# Minibinder design against a Streptosporangiales CBS domain-containing protein

The starting design is an 89-residue minibinder that rests its second and third helices, and the loop between them, against a CBS domain-containing protein from Streptosporangiales. All structures and outcomes described here are computed, and none comes from an experiment.

Target sequence: MRIANVYRPLVFGCSVSATLPEVARRMTEKNIGALAVLEADRVAGVITERDLVTALATSDDPAGLSAGMCASSDIKTATLDEDTREVARRMLDHGIRHIPVDQDGRLIGMVSMRDLLALETLAP

Starting design: SKRLEKILKILEKIKKILEKVPSPVNEQALKNFFKSMREDFLDVDLEDDEEEEQAARNYAEFIKRHYPEISPEVLEEIKELLREAARAQ

Modelled complex:
């Protein structure tokens, strides 16, 4: 199956320079668990609630950290033509559960591992 | 609530419009799309005009990909319904 068939078209972002309290506030206000991290309108990575928990557990001053410092940046985006199994494997290899979806340099959505796994259990 | 009922009525109207348009995408993917659309317009807080427009635009683009034979007039009608659903938040 292709990412184009399964991505969620609503996604929010934050600046690479946003502080972790600002990230947490935005997640709470939007009732969401992941944000795309943006630098000059390009996707630089993804930051999740799990990243916030990690920062609290491992940093002496988590409030002084930025989204760019804490984001998962090894894998930036998925594209519409990519296969869902290949994207899921890539997410597992990098330990991420959310990946922003990009089309021609524009952030158009997000895919979660939960969404991918739900489709795999329904498809023979 | 009246807000919830208004949003659901708008989303159902969009679904009924799209049922009349051919789609090459499988039925399960379309079911997942409508589920995601319902969740986003009911659960995500769209605070300002820019976020409302982004939600409507992004969902309209998804619809165009999955209903490639949709007329521009029908797609614009759906996009306005999506804006209305976003504002009802």
């Amino acid at each position: 199956m292709r990412i184009a068939n399964v991505y969620r078209p609503l996604v929010f972002g934050c600046s690479v320079s946003a502080t972790l309290p600002e990230v947490a506030r935005r997640m709470t206000e939007k009732n969401i668990g992941a944000l795309a991290v943006l630098e000059a309108d390009r996707v630089a990575g993804v930051i999740t609630e799990r990243d916030l928990v990690t920062a609290l557990a491992t940093s002496d001053d988590p409030a002084g950290l930025s989204a760019g410092m804490c984001a998962s940046s090894d894998i930036k985006t998925a594209t519409l033509d990519e296969d869902t199994r290949e994207v899921a494997r890539r997410m597992l290899d990098h330990g991420i559960r959310h990946i922003p979806v990009d089309q021609d340099g524009r952030l158009i959505g997000m895919v979660s591992m939960r969404d991918l796994l739900a489709l795999e259990t329904l498809a023979p | 609530s009246k807000r919830l009922e208004k949003i659901l009525k708008i989303l159902e109207k969009i679904k009924k419009i799209l049922e009349k348009v051919p789609s090459p995408v499988n039925e399960q993917a379309l079911k997942n799309f409508f589920k995601s659309m319902r969740e986003d317009f009911l659960d995500v807080d769209l605070e300002d005009d820019e976020e409302e427009e982004q939600a409507a635009r992004n969902y309209a683009e998804f619809i165009k990909r999955h209903y490639p034979e949709i007329s521009p007039e029908v797609l614009e009608e759906i996009k306005e319904l999506l804006r209305e659903a976003a504002r009802a938040q």

The interface centres on a target loop running from Tyr7 to Leu10. Glu39 and Asp40 of binder helix 2 form salt bridges with target Arg8, while Asn58, Tyr59 and Phe62 of helix 3 gather around target Pro9. Binder Val44 lies against target Leu10 and Phe12, and binder Glu47 and Glu51 pair with target Lys30. Mutations are always in the binder and are made on the running best, initially the starting design.

Round 1. N58A/F62H changes two helix 3 residues: Asn58, which hydrogen-bonds to the backbone of target Pro9, and Phe62, which lies on target Tyr7 and Pro9. The variant ranks worse and is dropped. The model cannot place it reliably, so its contacts are unknown. Losing the asparagine's hydrogen bond may matter, but the two effects cannot be separated.

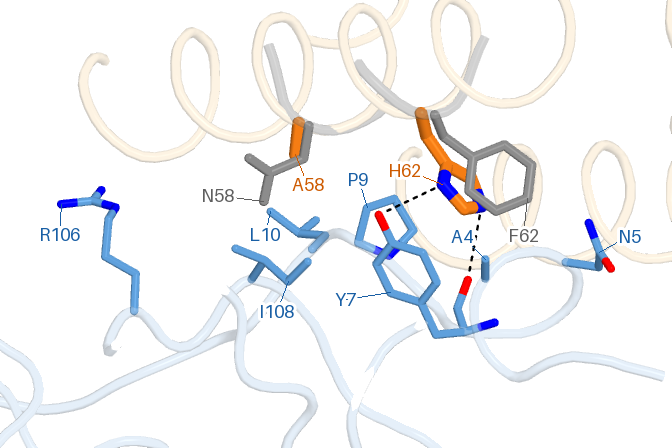
N58A and F62H near target Tyr7 and Pro9, with old side chains in gray, new ones in orange and target residues in blue. In every panel, a dashed line is a polar contact in that particular model; the text follows the consensus of the predictions, so the two can differ.

Round 2. V44I adds a carbon to the loop residue that touches target Leu10 and Phe12. This is predicted to impair binding, and the starting design stays. No dependable pose emerges to explain why so small a change hurts.

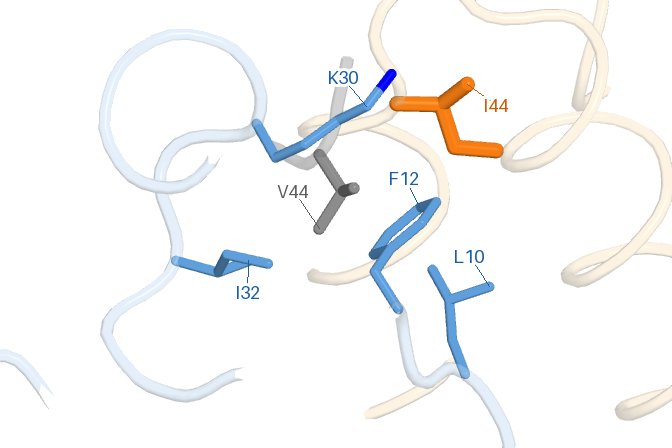
V44I overlaid on the starting pose, beside target Leu10, Phe12 and Ile32.

Round 3. Y59W/E61Y/H66W puts large aromatics along helix 3. Tyr59 touches target Pro9, Glu61 pairs with target Arg106, and His66 meets target Asn5 and the Ala4 backbone. Predicted affinity is far lower, so none is kept. The binding mode is uncertain, though crowding and the lost salt bridge are plausible causes.

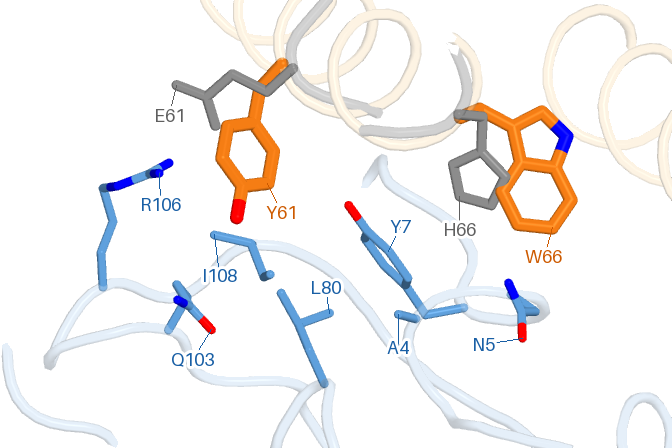
E61Y and H66W overlaid on the starting pose, near target Ala4, Asn5 and Arg106.

Round 4. A29F/D40N/N58F replaces Ala29, which grazes target Asn5, along with Asp40 and Asn58, the partners of target Arg8 and Pro9. By the model, the variant is less likely to bind, and it is set aside. It has no reliable pose, but a neutral Asn40 cannot form the salt bridge to target Arg8, which may contribute.

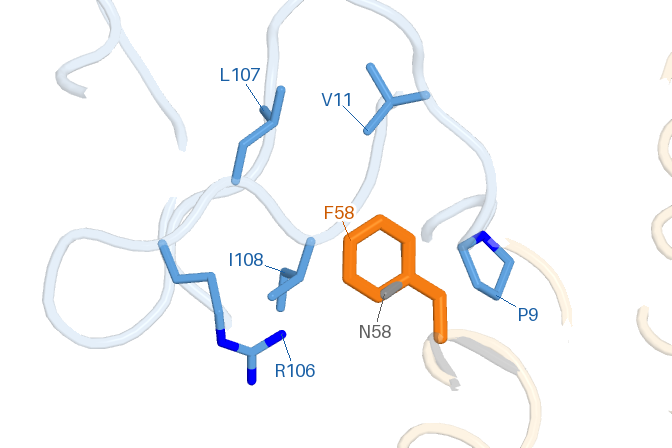
N58F overlaid on the starting pose, near target Pro9 and Ile108.

Round 5. D43Y/Q54Y/N58R alters Asn58, on target Pro9, and two residues with little contact: Asp43 near target Lys30 and Asn31, and Gln54 near target Val11. The result ranks better and becomes the running best. Tyr54 covers target Leu10 and Phe12 and hydrogen-bonds to the Val11 backbone. Arg58 bonds to the backbone at target Pro9 and Ile108, and Tyr43 makes a backbone hydrogen bond to target Asn31. Longer side chains probably help by reaching underused surface, though no single mutation can be credited.

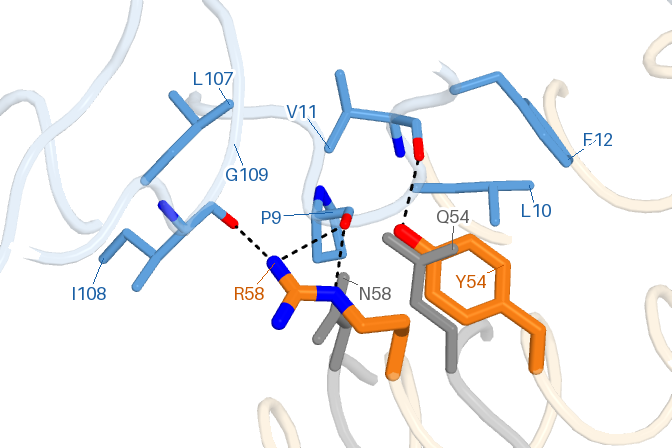
Q54Y and N58R with target Pro9, Leu10, Val11, Phe12 and Ile108.

Round 6. V44I/E47D makes two conservative loop changes. Val44 now touches target Leu10, Phe12 and Ile32, and Glu47 pairs with target Lys30 close to the like-charged Glu29. The pair is predicted to be harmless but no help, and is not kept. Both new residues retain the old contacts, which may explain the tie. Isoleucine is thus tolerated in this setting, unlike in round 2.

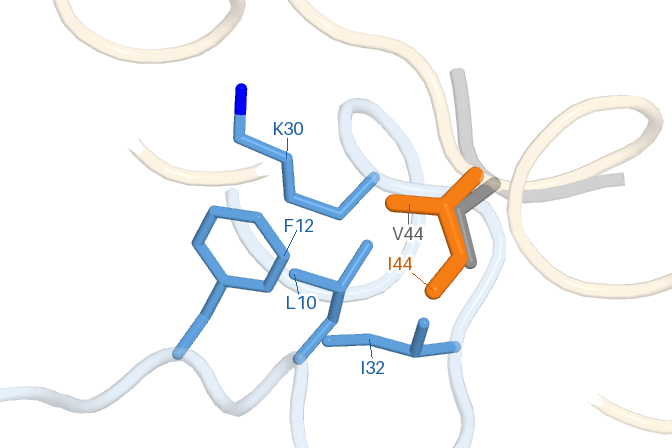
V44I among target Leu10, Phe12, Lys30 and Ile32.

Round 7. A29V/S36N/F62H involves Ala29 on target Asn5, Ser36 hydrogen-bonded to target Arg8, and Phe62 on target Tyr7 and Pro9. Predicted affinity is higher, and all three carry forward. Val29 also reaches target Met1, and Asn36 keeps the bond to target Arg8. His62 preserves the ring packing while adding a hydrogen bond to the backbone of target Tyr7, so a polar ring may suit this loop. That hints that N58A is the problem in round 1, although the backgrounds differ.

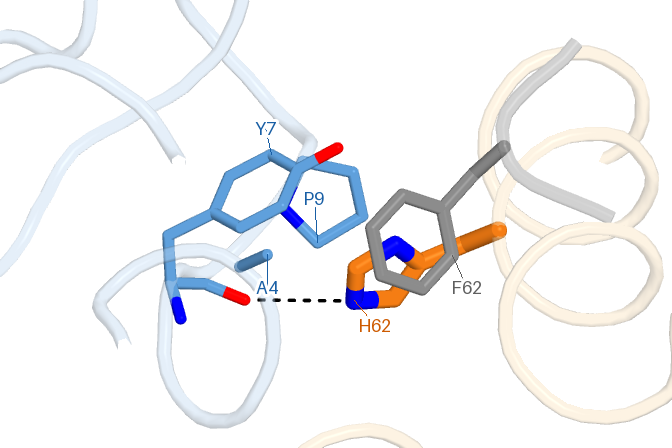
F62H beside target Ala4, Tyr7 and Pro9.

Round 8. Q28K puts a positive charge on helix 2, where Gln28 leans on target Leu122. It ranks worse, and glutamine stays. Lys28 touches target Leu122 and Ala123, while the distant binder loop loses contacts with target Glu29 and Lys30 and binder Tyr43 recovers a backbone bond. The local contacts do not explain the decline.

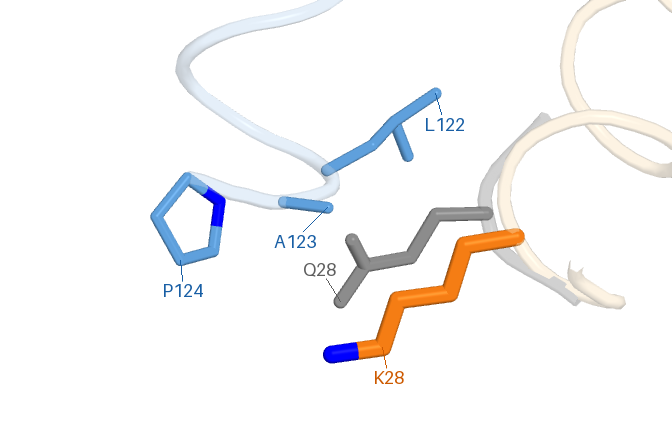
Q28K near target Leu122, Ala123 and Pro124.

Round 9. V25A/D40Y trims Val25, a loop residue that only brushes target Asn5, and replaces Asp40, which pairs with target Arg8 and touches Leu10. The combination is predicted to be very harmful and is discarded. With no trustworthy pose, the likelier cause is the exchange of a small acid for a bulky, uncharged ring beside target Arg8.

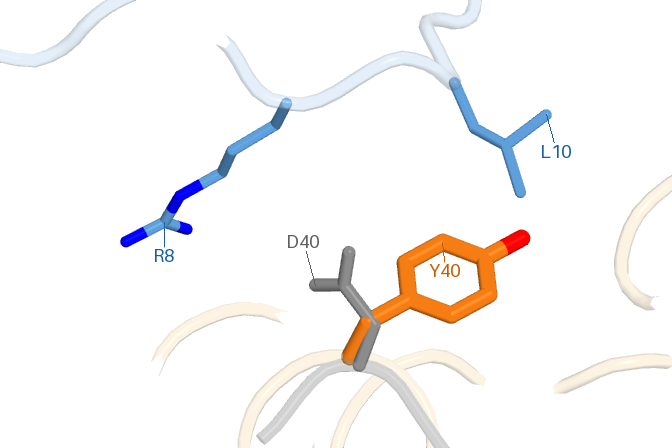
D40Y with target Arg8 and Leu10.

Round 10. N32Y/D40W/R58F places aromatics at Asn32, which touches target Leu119, at Asp40 beside target Arg8, and at Arg58, which bonds to the backbone of target Pro9 and Ile108. The variant ranks far worse, leaving the running best unchanged. Its placement is unresolved. Trp40 cannot supply the salt bridge nor Phe58 the side-chain hydrogen bonds, and the rings may simply not fit.

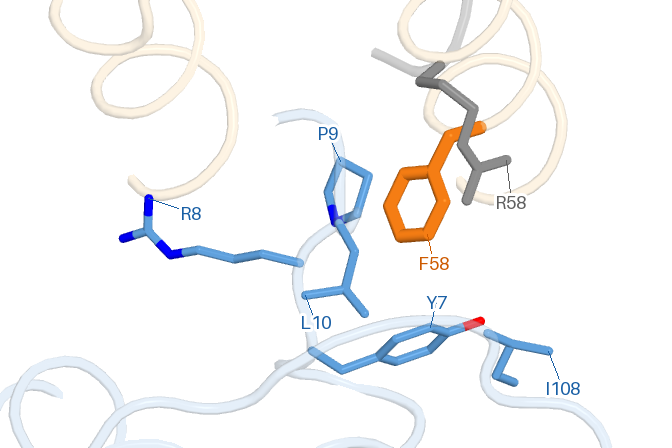
R58F near target Pro9, Leu10 and Ile108.

Round 11. A55K/R58H changes helix 3 at Ala55, which sits on target Leu10, and at Arg58, which spans target Pro9 and Ile108. By the model, this design is much less likely to bind, and it is dropped. Its contacts cannot be assigned. Lysine may force bulk and charge against the leucine, and histidine may lack the reach or flexibility of arginine.

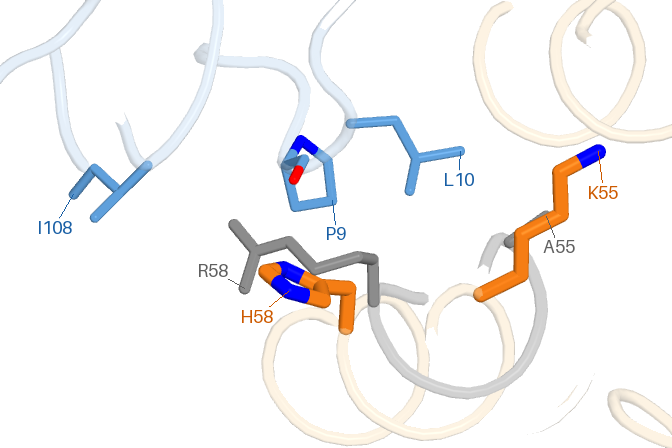
A55K and R58H with target Pro9, Leu10 and Ile108.

Round 12. D40L/E47N/E51R replaces three acids: Asp40, paired with target Arg8, and Glu47 and Glu51, both now paired with target Arg26 and Lys30. Predicted affinity is far lower, so the acids stay. The model finds no convincing pose. Charge is the probable reason, since these basic target residues lose partners and binder Arg51 would add repulsion.

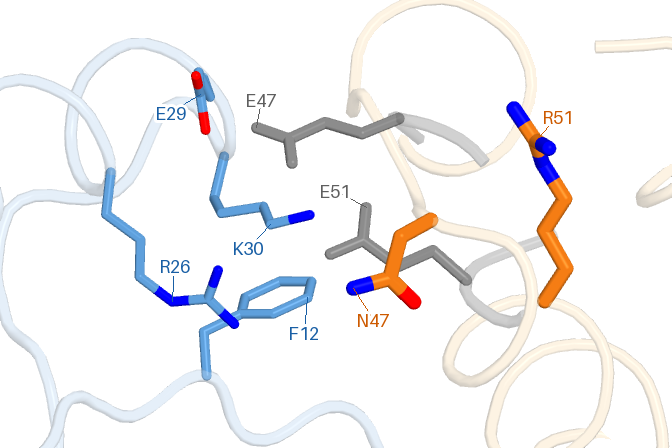
E47N and E51R near target Arg26, Glu29 and Lys30.

Round 13. D45R/H66Q reverses the charge of loop residue Asp45, whose backbone bonds to target Glu29 and Lys30, and replaces His66, which rests on target Asn5. The pair is predicted to improve binding and joins the running best. Arg45 lies along target Glu29, Lys30 and Asn31, bonding backbone to backbone with Lys30. Gln66 hydrogen-bonds to target Asn5 and the Ala4 backbone, and binder Val44 regains target Leu10 and Ile32, lost in round 7. Removing an acid beside target Glu29 may help, as may the glutamine's bonds.

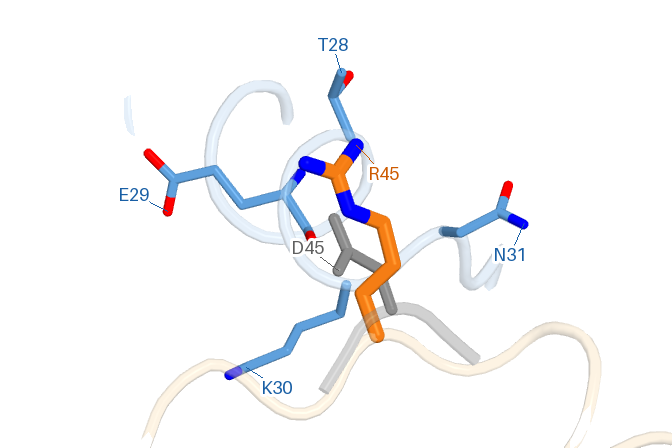
D45R alongside target Thr28, Glu29, Lys30 and Asn31.

Round 14. Q28K is made on the updated design, where Gln28 still touches target Leu122. This time it ranks better and is kept. Lys28 has the same partner, while elsewhere binder Tyr54 gains a bond to the backbone of target Pro9 and binder Arg65 meets target Leu80. Nothing local explains the reversal from round 8, so the effect seems to depend on the rest of the binder.

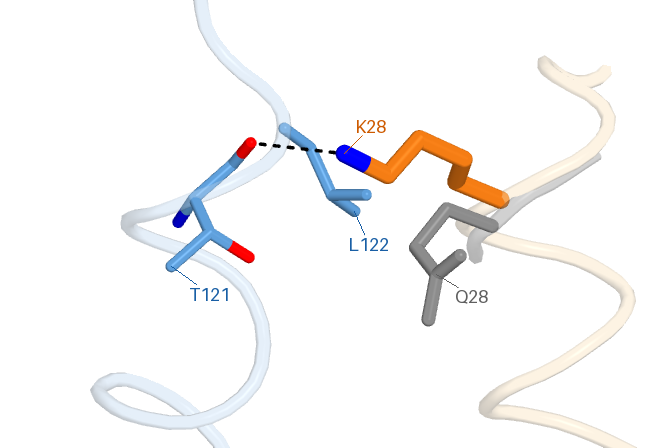
Q28K beside target Thr121 and Leu122.

Round 15. A55L enlarges the helix 3 alanine that faces target Leu10. The mutation is predicted to be harmful, and alanine remains. Leu55 still touches that leucine, but binder Asn36 and Glu39 lose their hydrogen bond and salt bridge to target Arg8. The extra bulk may shift the binder enough to disturb helix 2.

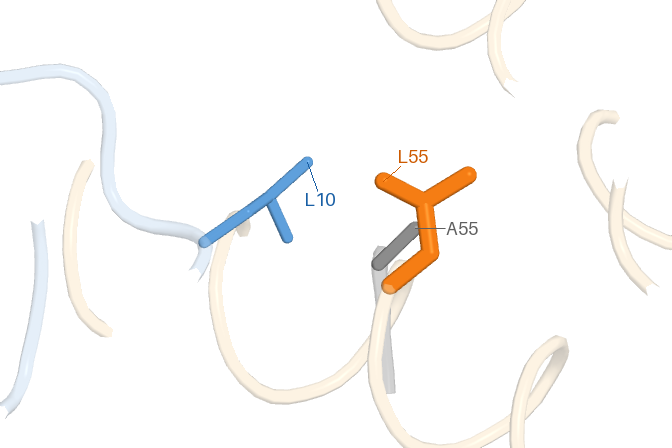
A55L against target Leu10.

Round 16. E39H/A55E/R65K affects Glu39, paired with target Arg8, Ala55 on target Leu10, and Arg65, which bonds to target Tyr7 and touches Leu80. The variant ranks far worse and is not retained. No pose is reliable enough to inspect. A lost salt bridge, an acid against a hydrophobic residue and a shorter reach at position 65 could each contribute.

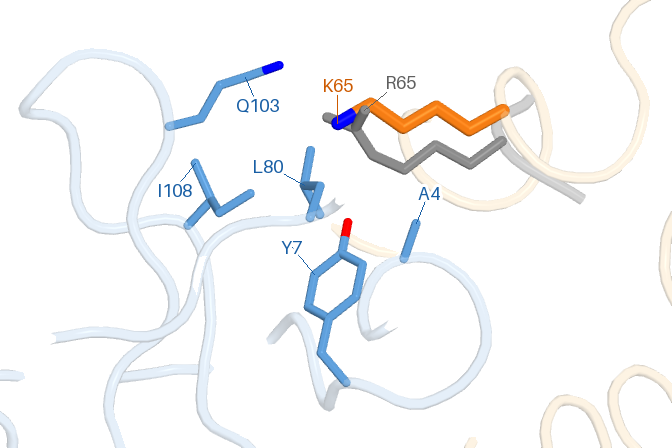
R65K overlaid on the earlier design's pose, near target Tyr7 and Leu80.

Round 17. R58M substitutes an uncharged chain for Arg58, which now bonds to the backbone of target Leu107 and Ile108 and lies against Ile108. Predicted affinity is about the same, and arginine is retained. Met58 nestles against target Pro9 and Ile108, and binder Glu61 gains a salt bridge to target Arg106. These contacts may offset the lost hydrogen bonds, suggesting that length and flexibility matter more here than charge.

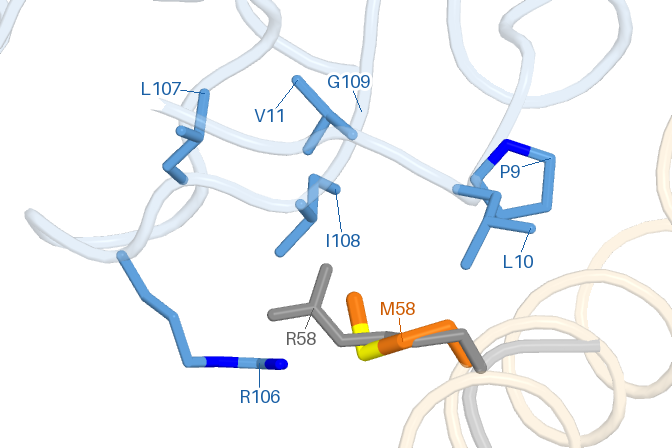
R58M with target Pro9, Arg106, Leu107 and Ile108.

The best design overall comes from round 14 and carries Q28K/A29V/S36N/D43Y/D45R/Q54Y/N58R/F62H/H66Q. It ranks far better than the start, and its interface is modelled with confidence.

Final design: SKRLEKILKILEKIKKILEKVPSPVNEKVLKNFFKNMREDFLYVRLEDDEEEEYAARRYAEHIKRQYPEISPEVLEEIKELLREAARAQ

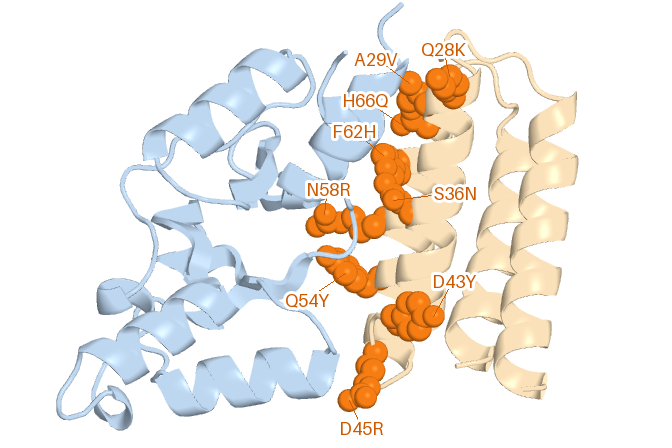
The final complex, with the target in pale blue, the binder in pale orange and side chains that differ from the start as orange spheres.

The predictions favor a binder that covers target Tyr7 to Phe12 and offers acids to the basic residues nearby. Binder Glu39 and Asp40, supported by Asn36, hold target Arg8, while binder Glu47 and Glu51 face target Lys30. The hydrophobic patch at target Leu10 and Phe12 suits valine at binder position 44, tyrosine at 54 and a small alanine at 55.

They also favor side chains that reach the target's backbone, such as binder Tyr54, His62 and Gln66, and an arginine at 45 beside target Glu29, although each arrives together with other mutations. Position 58 suits a long, flexible chain, either arginine or methionine. Lysine at 28 is predicted to help only once D45R/H66Q is present.

The predictions argue against removing the acids that face target Arg8 and Lys30, enlarging or charging binder position 55, and putting rings at 40 or 58 or large aromatics at 59, 61 and 66 together. Of these, only the cost of bulk at 55 is isolated by a single mutation.